Scientist: The target is ribosome-binding factor A: MRRVDEAVREVLGDAVAKDLKDPRVGFVTVTEVRTSPDLRHARVYISVFGTDQERADTLAGLSSAHGILQARVARELRLKRTPTLEFALDDTAQRAARLEALIEEVTEDGA

The starting antibody Fv, numbered sequentially along each chain, is: VH: QVQLVQSGAEVKKPGASVKVSCKAFGYTFTYHMLHWVRQAPGQGLEWVGWIMPEFGVTNYAQKFQGRVTMTRDTSISTAYMELSRLRSDDTAVYYCARQLRIGFALDIWGQGTMVTVSS VL: DIQMTQSPSSVSASVGDRVTIACRASESIDRLLNWYQQRPGKAPQLLIYAADDLHSGVPSRFSGSGSGTDFTLTINSLQPEDFATYYCQQDFTEDRTFGGGTKLEIK

Backbone model:
Amino acid sequence: MRRVDEAVREVLGDAVAKDLKDPRVGFVTVTEVRTSPDLRHARVYISVFGTDQERADTLAGLSSAHGILQARVARELRLKRTPTLEFALDDTAQRAARLEALIEEVTEDGA
Amino acid sequence: QVQLVQSGAEVKKPGASVKVSCKAFGYTFTYHMLHWVRQAPGQGLEWVGWIMPEFGVTNYAQKFQGRVTMTRDTSISTAYMELSRLRSDDTAVYYCARQLRIGFALDIWGQGTMVTVSS
Amino acid sequence: DIQMTQSPSSVSASVGDRVTIACRASESIDRLLNWYQQRPGKAPQLLIYAADDLHSGVPSRFSGSGSGTDFTLTINSLQPEDFATYYCQQDFTEDRTFGGGTKLEIK
């Protein structure tokens, strides 16, 4: 599982940097890939620098390019069946910021 | 029960616009992309475009670029497709269809909306 | 644009027959091909996605195969309810294209 996830992440990171010319795709990093146990599906987490609109536009651009990206994965990893790619925003920083806001709210009330 | 329910048939003159609605029931509207596909009488299926309901981001077939606008209102789980500068060859049944959450195929289709463009 | 060519355009067969419908893409689409069934007067229904994955609730007599440019839909032991038009559709590119359809008539 982790070996396939890392292999796919590495290929996609390179492909996103080199193969995509869609103007909707902003400054993006592939942060994590999670492949389903049956290897039919892979969720691809991305981090996008910019506004919420730029993040949404990047998601749309990557989703539109999924065929090219999937073909690149299939070719590089020589898979009999390449997982279908689903792109999602990596919300780790967003989750951390929300937790910090909740902590600040509690300490302000306690003060 | 998961379903998509579309607005009723429309008759329009050339040069007019039409706006078709598609209301989702039985699933979380923002979790699935929504597509529009048309079918002229006696003809095959033709993809028009999609919308991501969560963000309102759209993608249109090149043929319809500049004439179609897809929108949604997430508060009532409803998508809209507006086609402008209508021509007689825009006469078709217009379907909305839900994309699978995992994968890209269209698993739930609306009943279709007949749009007739005649002089 | 990727052109999707279906053959035959129509076929007539008997209940119990095995029917094969072909779909060819003008360029490689990997395995990103879907099959839909449309009964007269009805909206299309998904049969198969990703070339060979059977959609939930679809009878096992339906199967898909292929990759690259050449794909097939097979109906093993044709039933009266299979009277319909069948469409392939690629979702490899942004402009999702459908094949022209194959009308299946039951004798």

Colleague: All structures and changes in binding here come from prediction, not measurement.

Scientist: With H: and L: marking the antibody's heavy and light chains, and target residues unprefixed, what do L:D53Q and L:F92L do?

Colleague: That mutant is predicted to bind far more weakly than the start. Originally, L:Asp53 forms salt bridges with Arg40 and Arg81, and L:Phe92 rests against Gly67 and Ala71. The mutant cannot be placed reliably, so losing the charge or the ring is only a plausible cause.

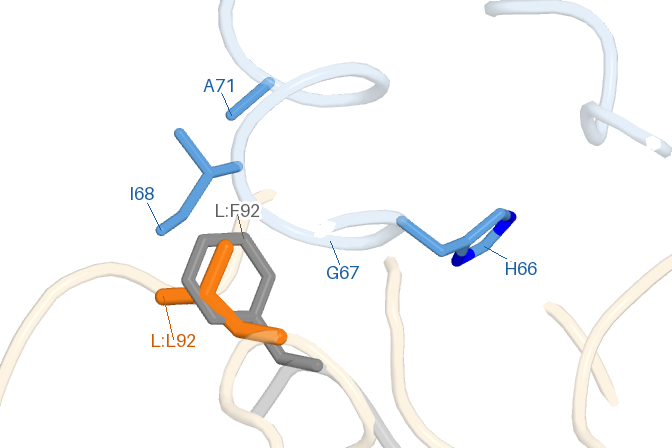
L:F92L near His66, Gly67, Ile68 and Ala71, with the old side chain gray, the new orange and target residues blue. The close-ups each come from a single predicted structure, whose polar contacts are dashed; a bond that most other predictions lack is treated as absent in the text.

Scientist: What about H:F104Y, in CDR-H3?

Colleague: Predicted affinity is much higher, making this the current lead. The ring still lies against His66 and Thr84, but now also meets Leu85 and hydrogen-bonds to its backbone. The added hydroxyl probably anchors the ring to that strand.

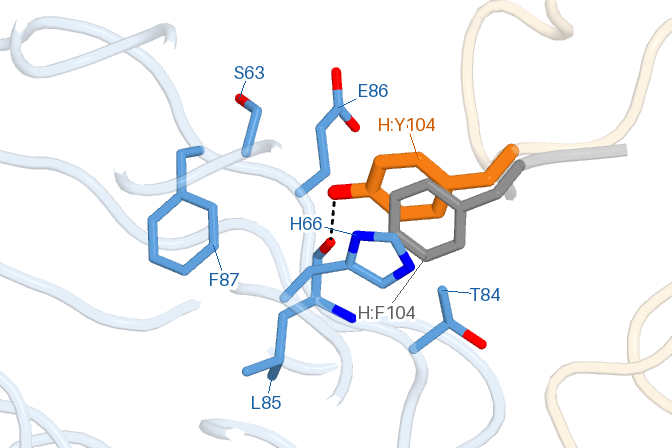
H:F104Y beside His66, Thr84 and Leu85.

Scientist: And H:V57I with H:G103N?

Colleague: The pair is predicted to be neutral and is not kept. Isoleucine covers Ala56 and Ala60 as valine does, and H:Asn103, like glycine, only grazes Thr84. H:Arg101 gains a salt bridge to Glu86, without net benefit.

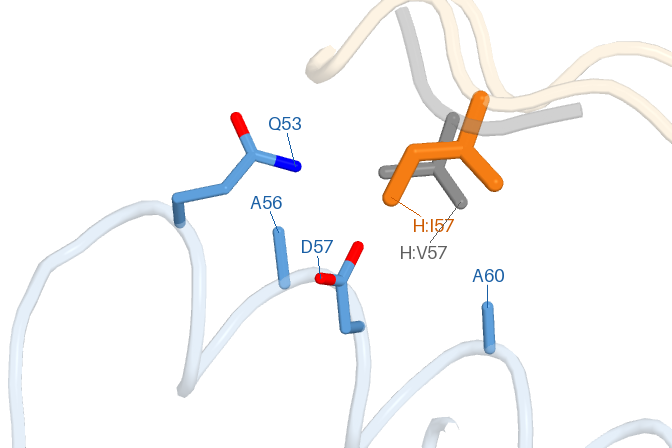
H:V57I beside Ala56 and Ala60.

Scientist: How do H:M52Y and L:E94W fare?

Colleague: They are predicted to weaken binding greatly. In the current lead, H:Met52 contacts Leu59 and Ala60, while L:Glu94 touches Ser64 and pairs with Arg24. Bulky rings may not fit, but no dependable structure shows this.

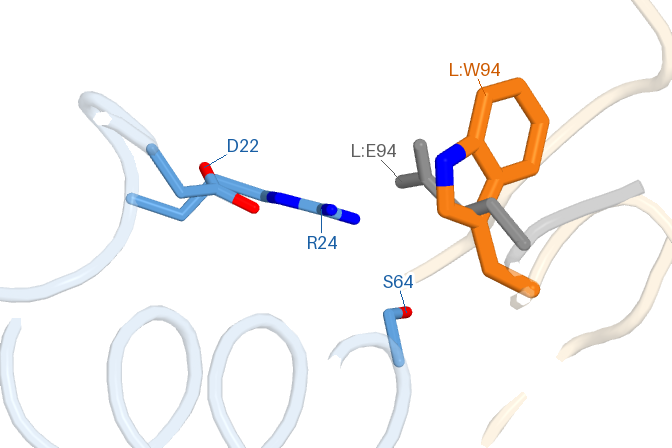
L:E94W overlaid on the lead's pose, near Asp22, Arg24 and Ser64.

Scientist: What happens with H:I102D and L:T93G?

Colleague: This mutant is predicted to bind more tightly and becomes the current lead. H:Asp102 keeps isoleucine's contact with His41 and adds a salt bridge to Arg43, though it sits near the negative Glu86. L:Gly93, like threonine, hardly reaches Ser64, and H:Asn59 gains a hydrogen bond to Arg24. The new polar contacts may help, but neither mutation can be credited alone.

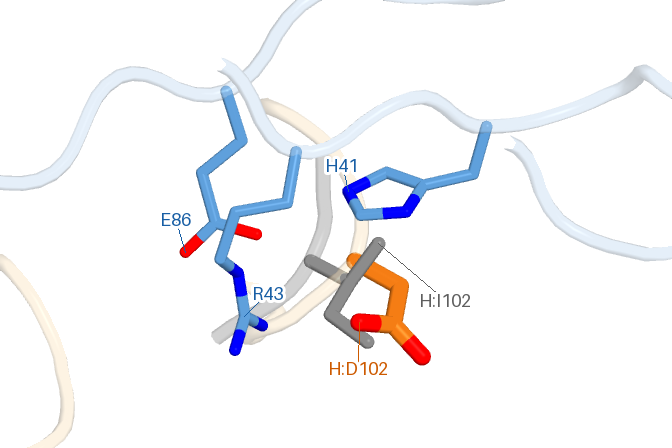
H:I102D among His41, Arg43 and Glu86.

Scientist: Next, H:R101S with L:D30M?

Colleague: Predicted affinity is far lower. H:Ser101 skims Ile68, whereas the arginine sits near Arg43. L:Asp30 lies at the fringe of Gln70 and Ala74, but methionine lands on Arg24. The antibody docks differently, suggesting that the pair disfavors the original arrangement.

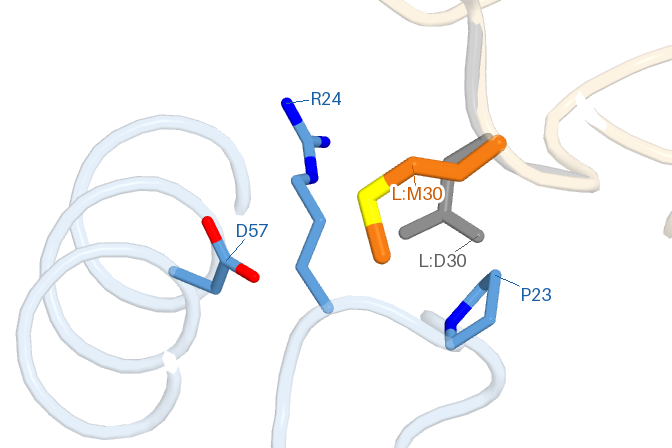
L:D30M near Pro23, Arg24 and Asp57, with the lead overlaid on the mutant's pose.

Scientist: And H:D102L with L:R31K?

Colleague: Predicted binding is essentially unchanged, so the current lead stays. Leucine retains His41 but loses both the attraction to Arg43 and the repulsion from Glu86, which may offset each other. Lysine remains a positive charge near Arg81, without arginine's packing. The Arg43 bridge therefore looks dispensable.

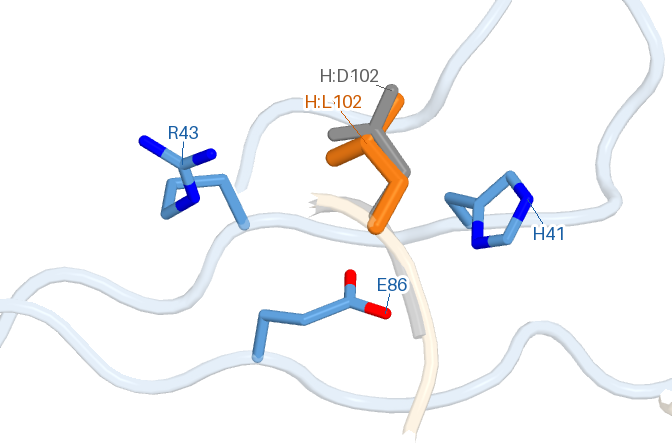
H:D102L among His41, Arg43 and Glu86.

Scientist: What does H:R101Q do alone?

Colleague: It scores level with the current lead and is set aside. Glutamine removes a positive charge near Arg43 but scarcely engages Arg43 or Glu86, so that repulsion seems to cost little.

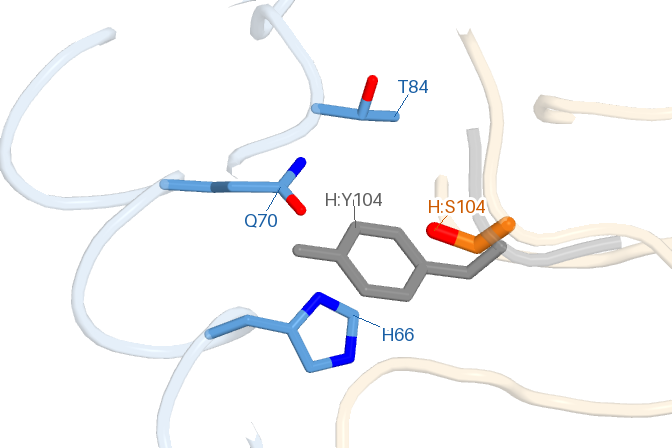
H:Y104S near His66, Gln70 and Thr84.

Scientist: Staying with His66, Gln70 and Thr84 for a moment, we have skipped the mutant just before H:R101Q. What do H:V57A and H:Y104S do to the same lead?

Colleague: They are predicted to be deleterious. Serine only brushes His66, giving up tyrosine's packing and its hydrogen bond to Leu85. Alanine keeps Ala60 but loses Ala56. H:Trp50 gains Ser63, yet H:Phe55, L:Leu32 and L:Asp53 lose packing. Unlike H:R101Q, these smaller side chains probably leave the interface underfilled.

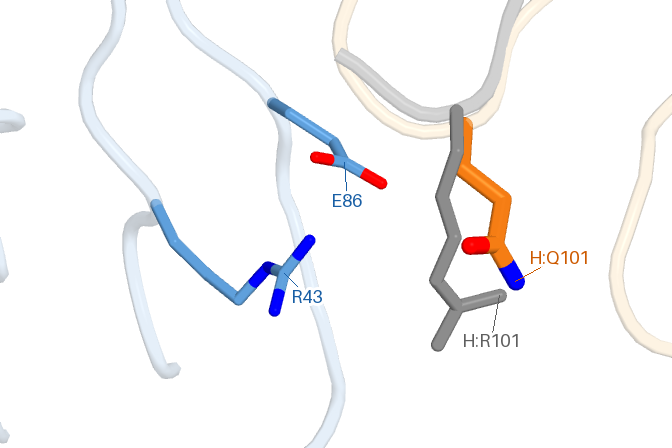
H:R101Q beside Arg43 and Glu86.

Scientist: How about H:V57T with L:D30R?

Colleague: That mutant is predicted to bind much more weakly. Threonine puts a hydroxyl where valine meets Ala56 and Ala60, and arginine reverses a charge near Gln70 and Ala74. No trustworthy pose emerges to explain it, though both mutants replacing L:Asp30 fare badly.

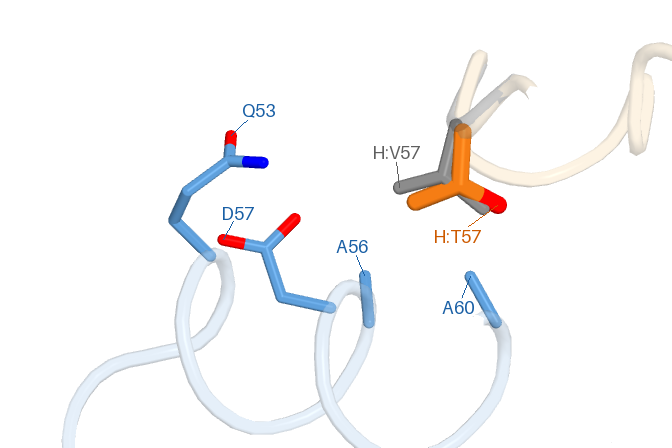
H:V57T overlaid on the lead's pose, near Ala56 and Ala60.

Scientist: And L:D52E, in CDR-L2?

Colleague: It is predicted to be neutral and is not retained. Aspartate bridges to Arg40 and Arg81, while the longer glutamate makes only glancing contact with Arg81. That arginine also loses its packing with L:Arg31 and its hydrogen bond with L:Ala50. The contacts don't explain this tolerance.

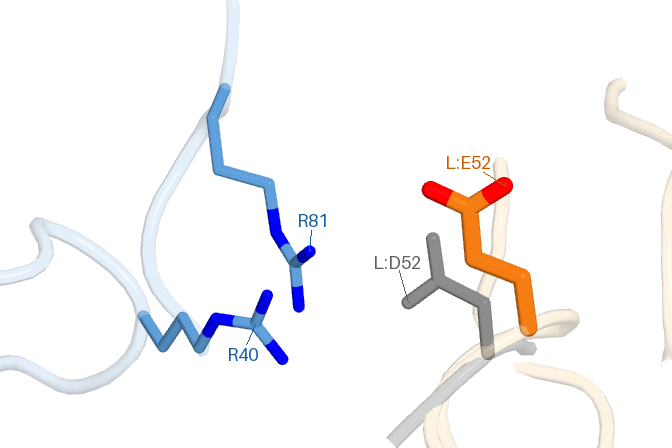
L:D52E beside Arg40 and Arg81.

Scientist: What about L:R31L, in CDR-L1?

Colleague: Predicted affinity holds steady, and the current lead stands. Leucine leans on Arg81 as arginine does, without the like charge, so charge seems to matter little here.

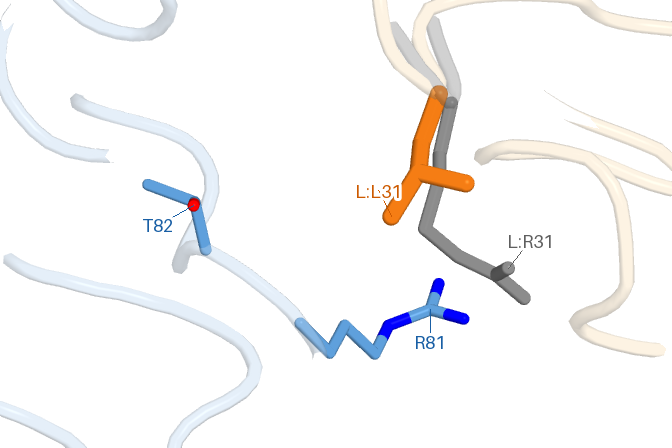
L:R31L beside Arg81 and Thr82.

Scientist: What if H:G103N comes with L:R96W?

Colleague: Together they are predicted to strengthen binding, and both enter the current lead. H:Asn103 only grazes Thr84, and tryptophan has no stable target contact where arginine brushes His66. H:Arg101 gains a bridge to Glu86, while L:Glu94 leaves Ser64. That bridge also appears in the neutral mutant carrying H:G103N, so contacts alone don't account for the gain.

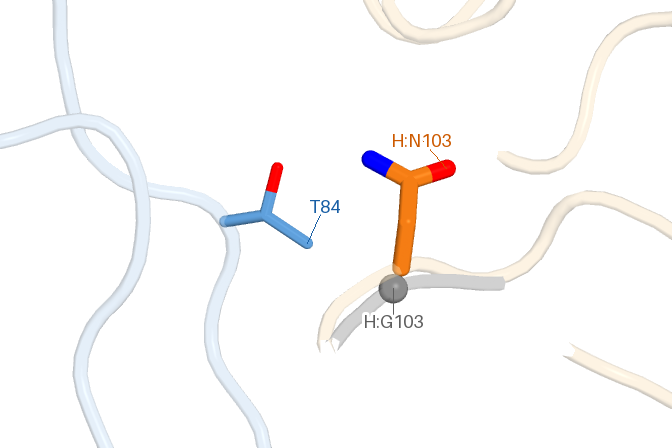
H:G103N beside Thr84.

Scientist: And L:A50T?

Colleague: It scores about even with the current lead and is left out. Threonine keeps the backbone hydrogen bond to Arg81 and adds another bond to it, but H:Tyr104 loses packing against Leu85, perhaps cancelling any benefit.

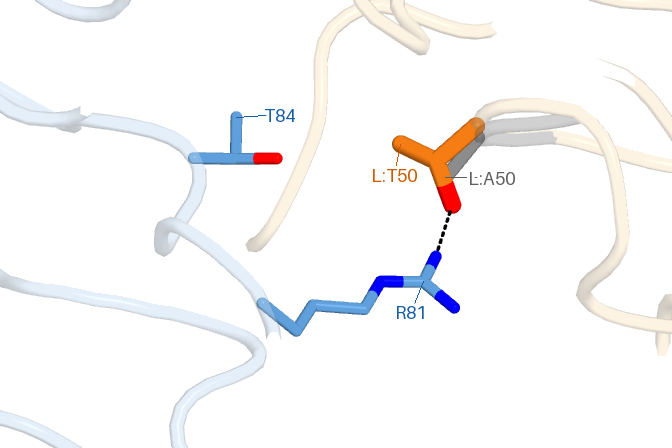
L:A50T near Arg81 and Thr84.

Scientist: What comes of L:L32R with L:F92T?

Colleague: They are predicted to be strongly deleterious. Arginine trades leucine's packing against His66 and Gln70 for contact with Gly67 and a hydrogen bond to Gln70. Threonine makes a backbone hydrogen bond with Gly67, where phenylalanine covers Gly67, Ile68 and Ala71. The antibody shifts, losing packing at Ala56 and His41. Polar bonds seem a poor substitute for hydrophobic cover on this helix.

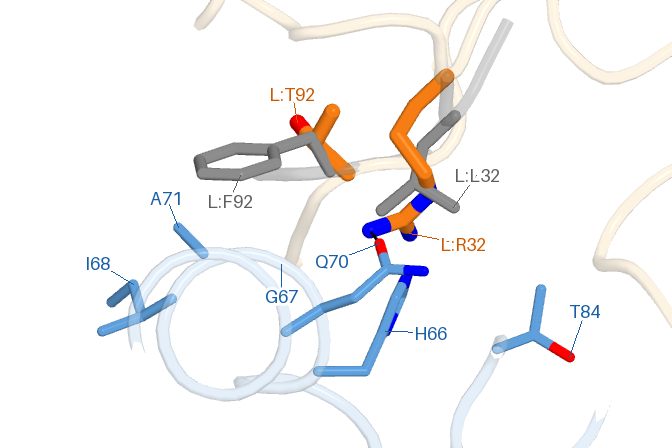
L:L32R and L:F92T near His66, Gly67, Ile68, Gln70 and Ala71.

Scientist: And L:R31N with L:F92I?

Colleague: Predicted affinity is lower. Asparagine leaves Arg81 to hydrogen-bond with Gln70, and isoleucine keeps only Gly67 of the ring's contacts. L:Leu32 slips from His66 to Gly67, and H:Tyr104 loses packing against Leu85. A broad ring may suit this helix better than a branched chain, although neither mutation is isolated.

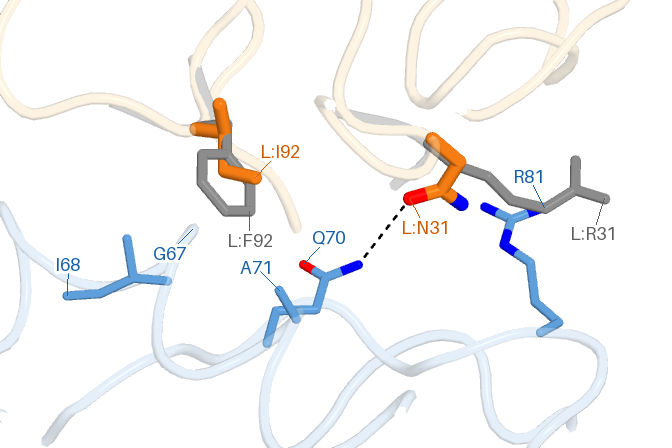
L:F92I and L:R31N near Gly67, Ile68, Gln70, Ala71 and Arg81.

Scientist: How does H:Y104T with L:D52S compare?

Colleague: It is predicted to bind far more weakly. Threonine holds His66 but loses Thr84 and Leu85, and serine gives up the bridges to Arg40 and Arg81. L:Leu32 and L:Ala50 also lose contacts. A new backbone hydrogen bond between H:Asp102 and Thr84 apparently cannot compensate.

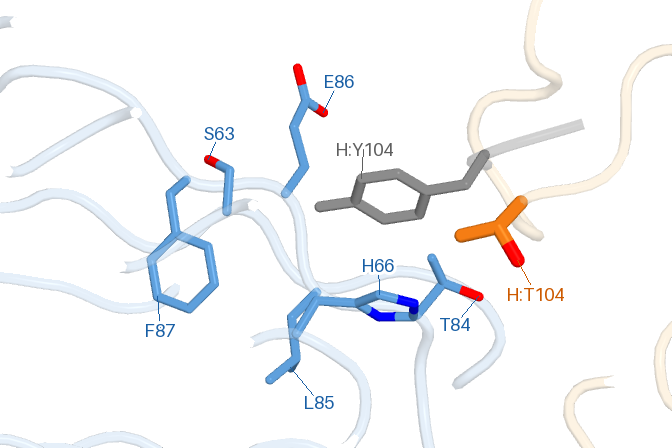
H:Y104T beside His66, Thr84 and Leu85.

Scientist: Which design ranks highest overall?

Colleague: The one carrying H:I102D, H:G103N, H:F104Y, L:T93G and L:R96W, predicted to bind far more tightly than the start: VH: QVQLVQSGAEVKKPGASVKVSCKAFGYTFTYHMLHWVRQAPGQGLEWVGWIMPEFGVTNYAQKFQGRVTMTRDTSISTAYMELSRLRSDDTAVYYCARQLRDNYALDIWGQGTMVTVSS VL: DIQMTQSPSSVSASVGDRVTIACRASESIDRLLNWYQQRPGKAPQLLIYAADDLHSGVPSRFSGSGSGTDFTLTINSLQPEDFATYYCQQDFGEDWTFGGGTKLEIK

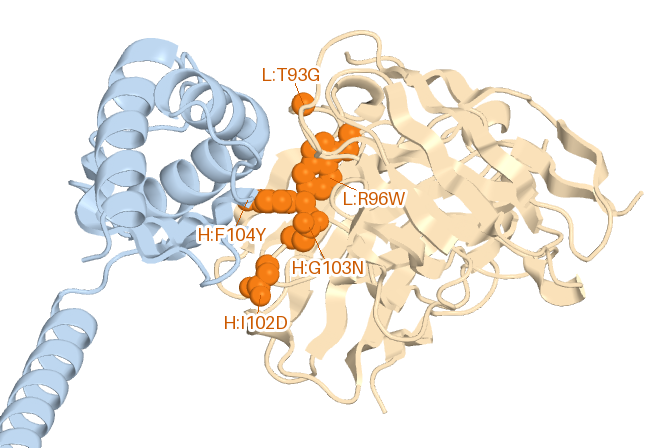
The final complex, with the target pale blue, the antibody pale orange and side chains differing from the start as orange spheres.

Scientist: So what does this target want from a binder?

Colleague: The predictions most clearly favor H:Tyr104, with its ring against His66 and Thr84 and its hydrogen bond to the Leu85 backbone. They also favor hydrophobic cover on the helices: L:Leu32 and L:Phe92 along His66 to Ala71, and H:Trp50, H:Met52, H:Phe55 and H:Val57 around Ala56 to Ala60. Acidic L:Asp52 and L:Asp53 suit Arg40 and Arg81, with glutamate tolerated at the former. H:Arg101, H:Asp102, L:Arg31 and L:Ala50 allow some substitution.

Mutants score lower when they shrink H:Tyr104, replace L:Phe92 or L:Asp30, neutralize the CDR-L2 acids, or put large rings at H:Met52 and L:Glu94. Those warnings all come from paired mutations, so each position's share remains uncertain.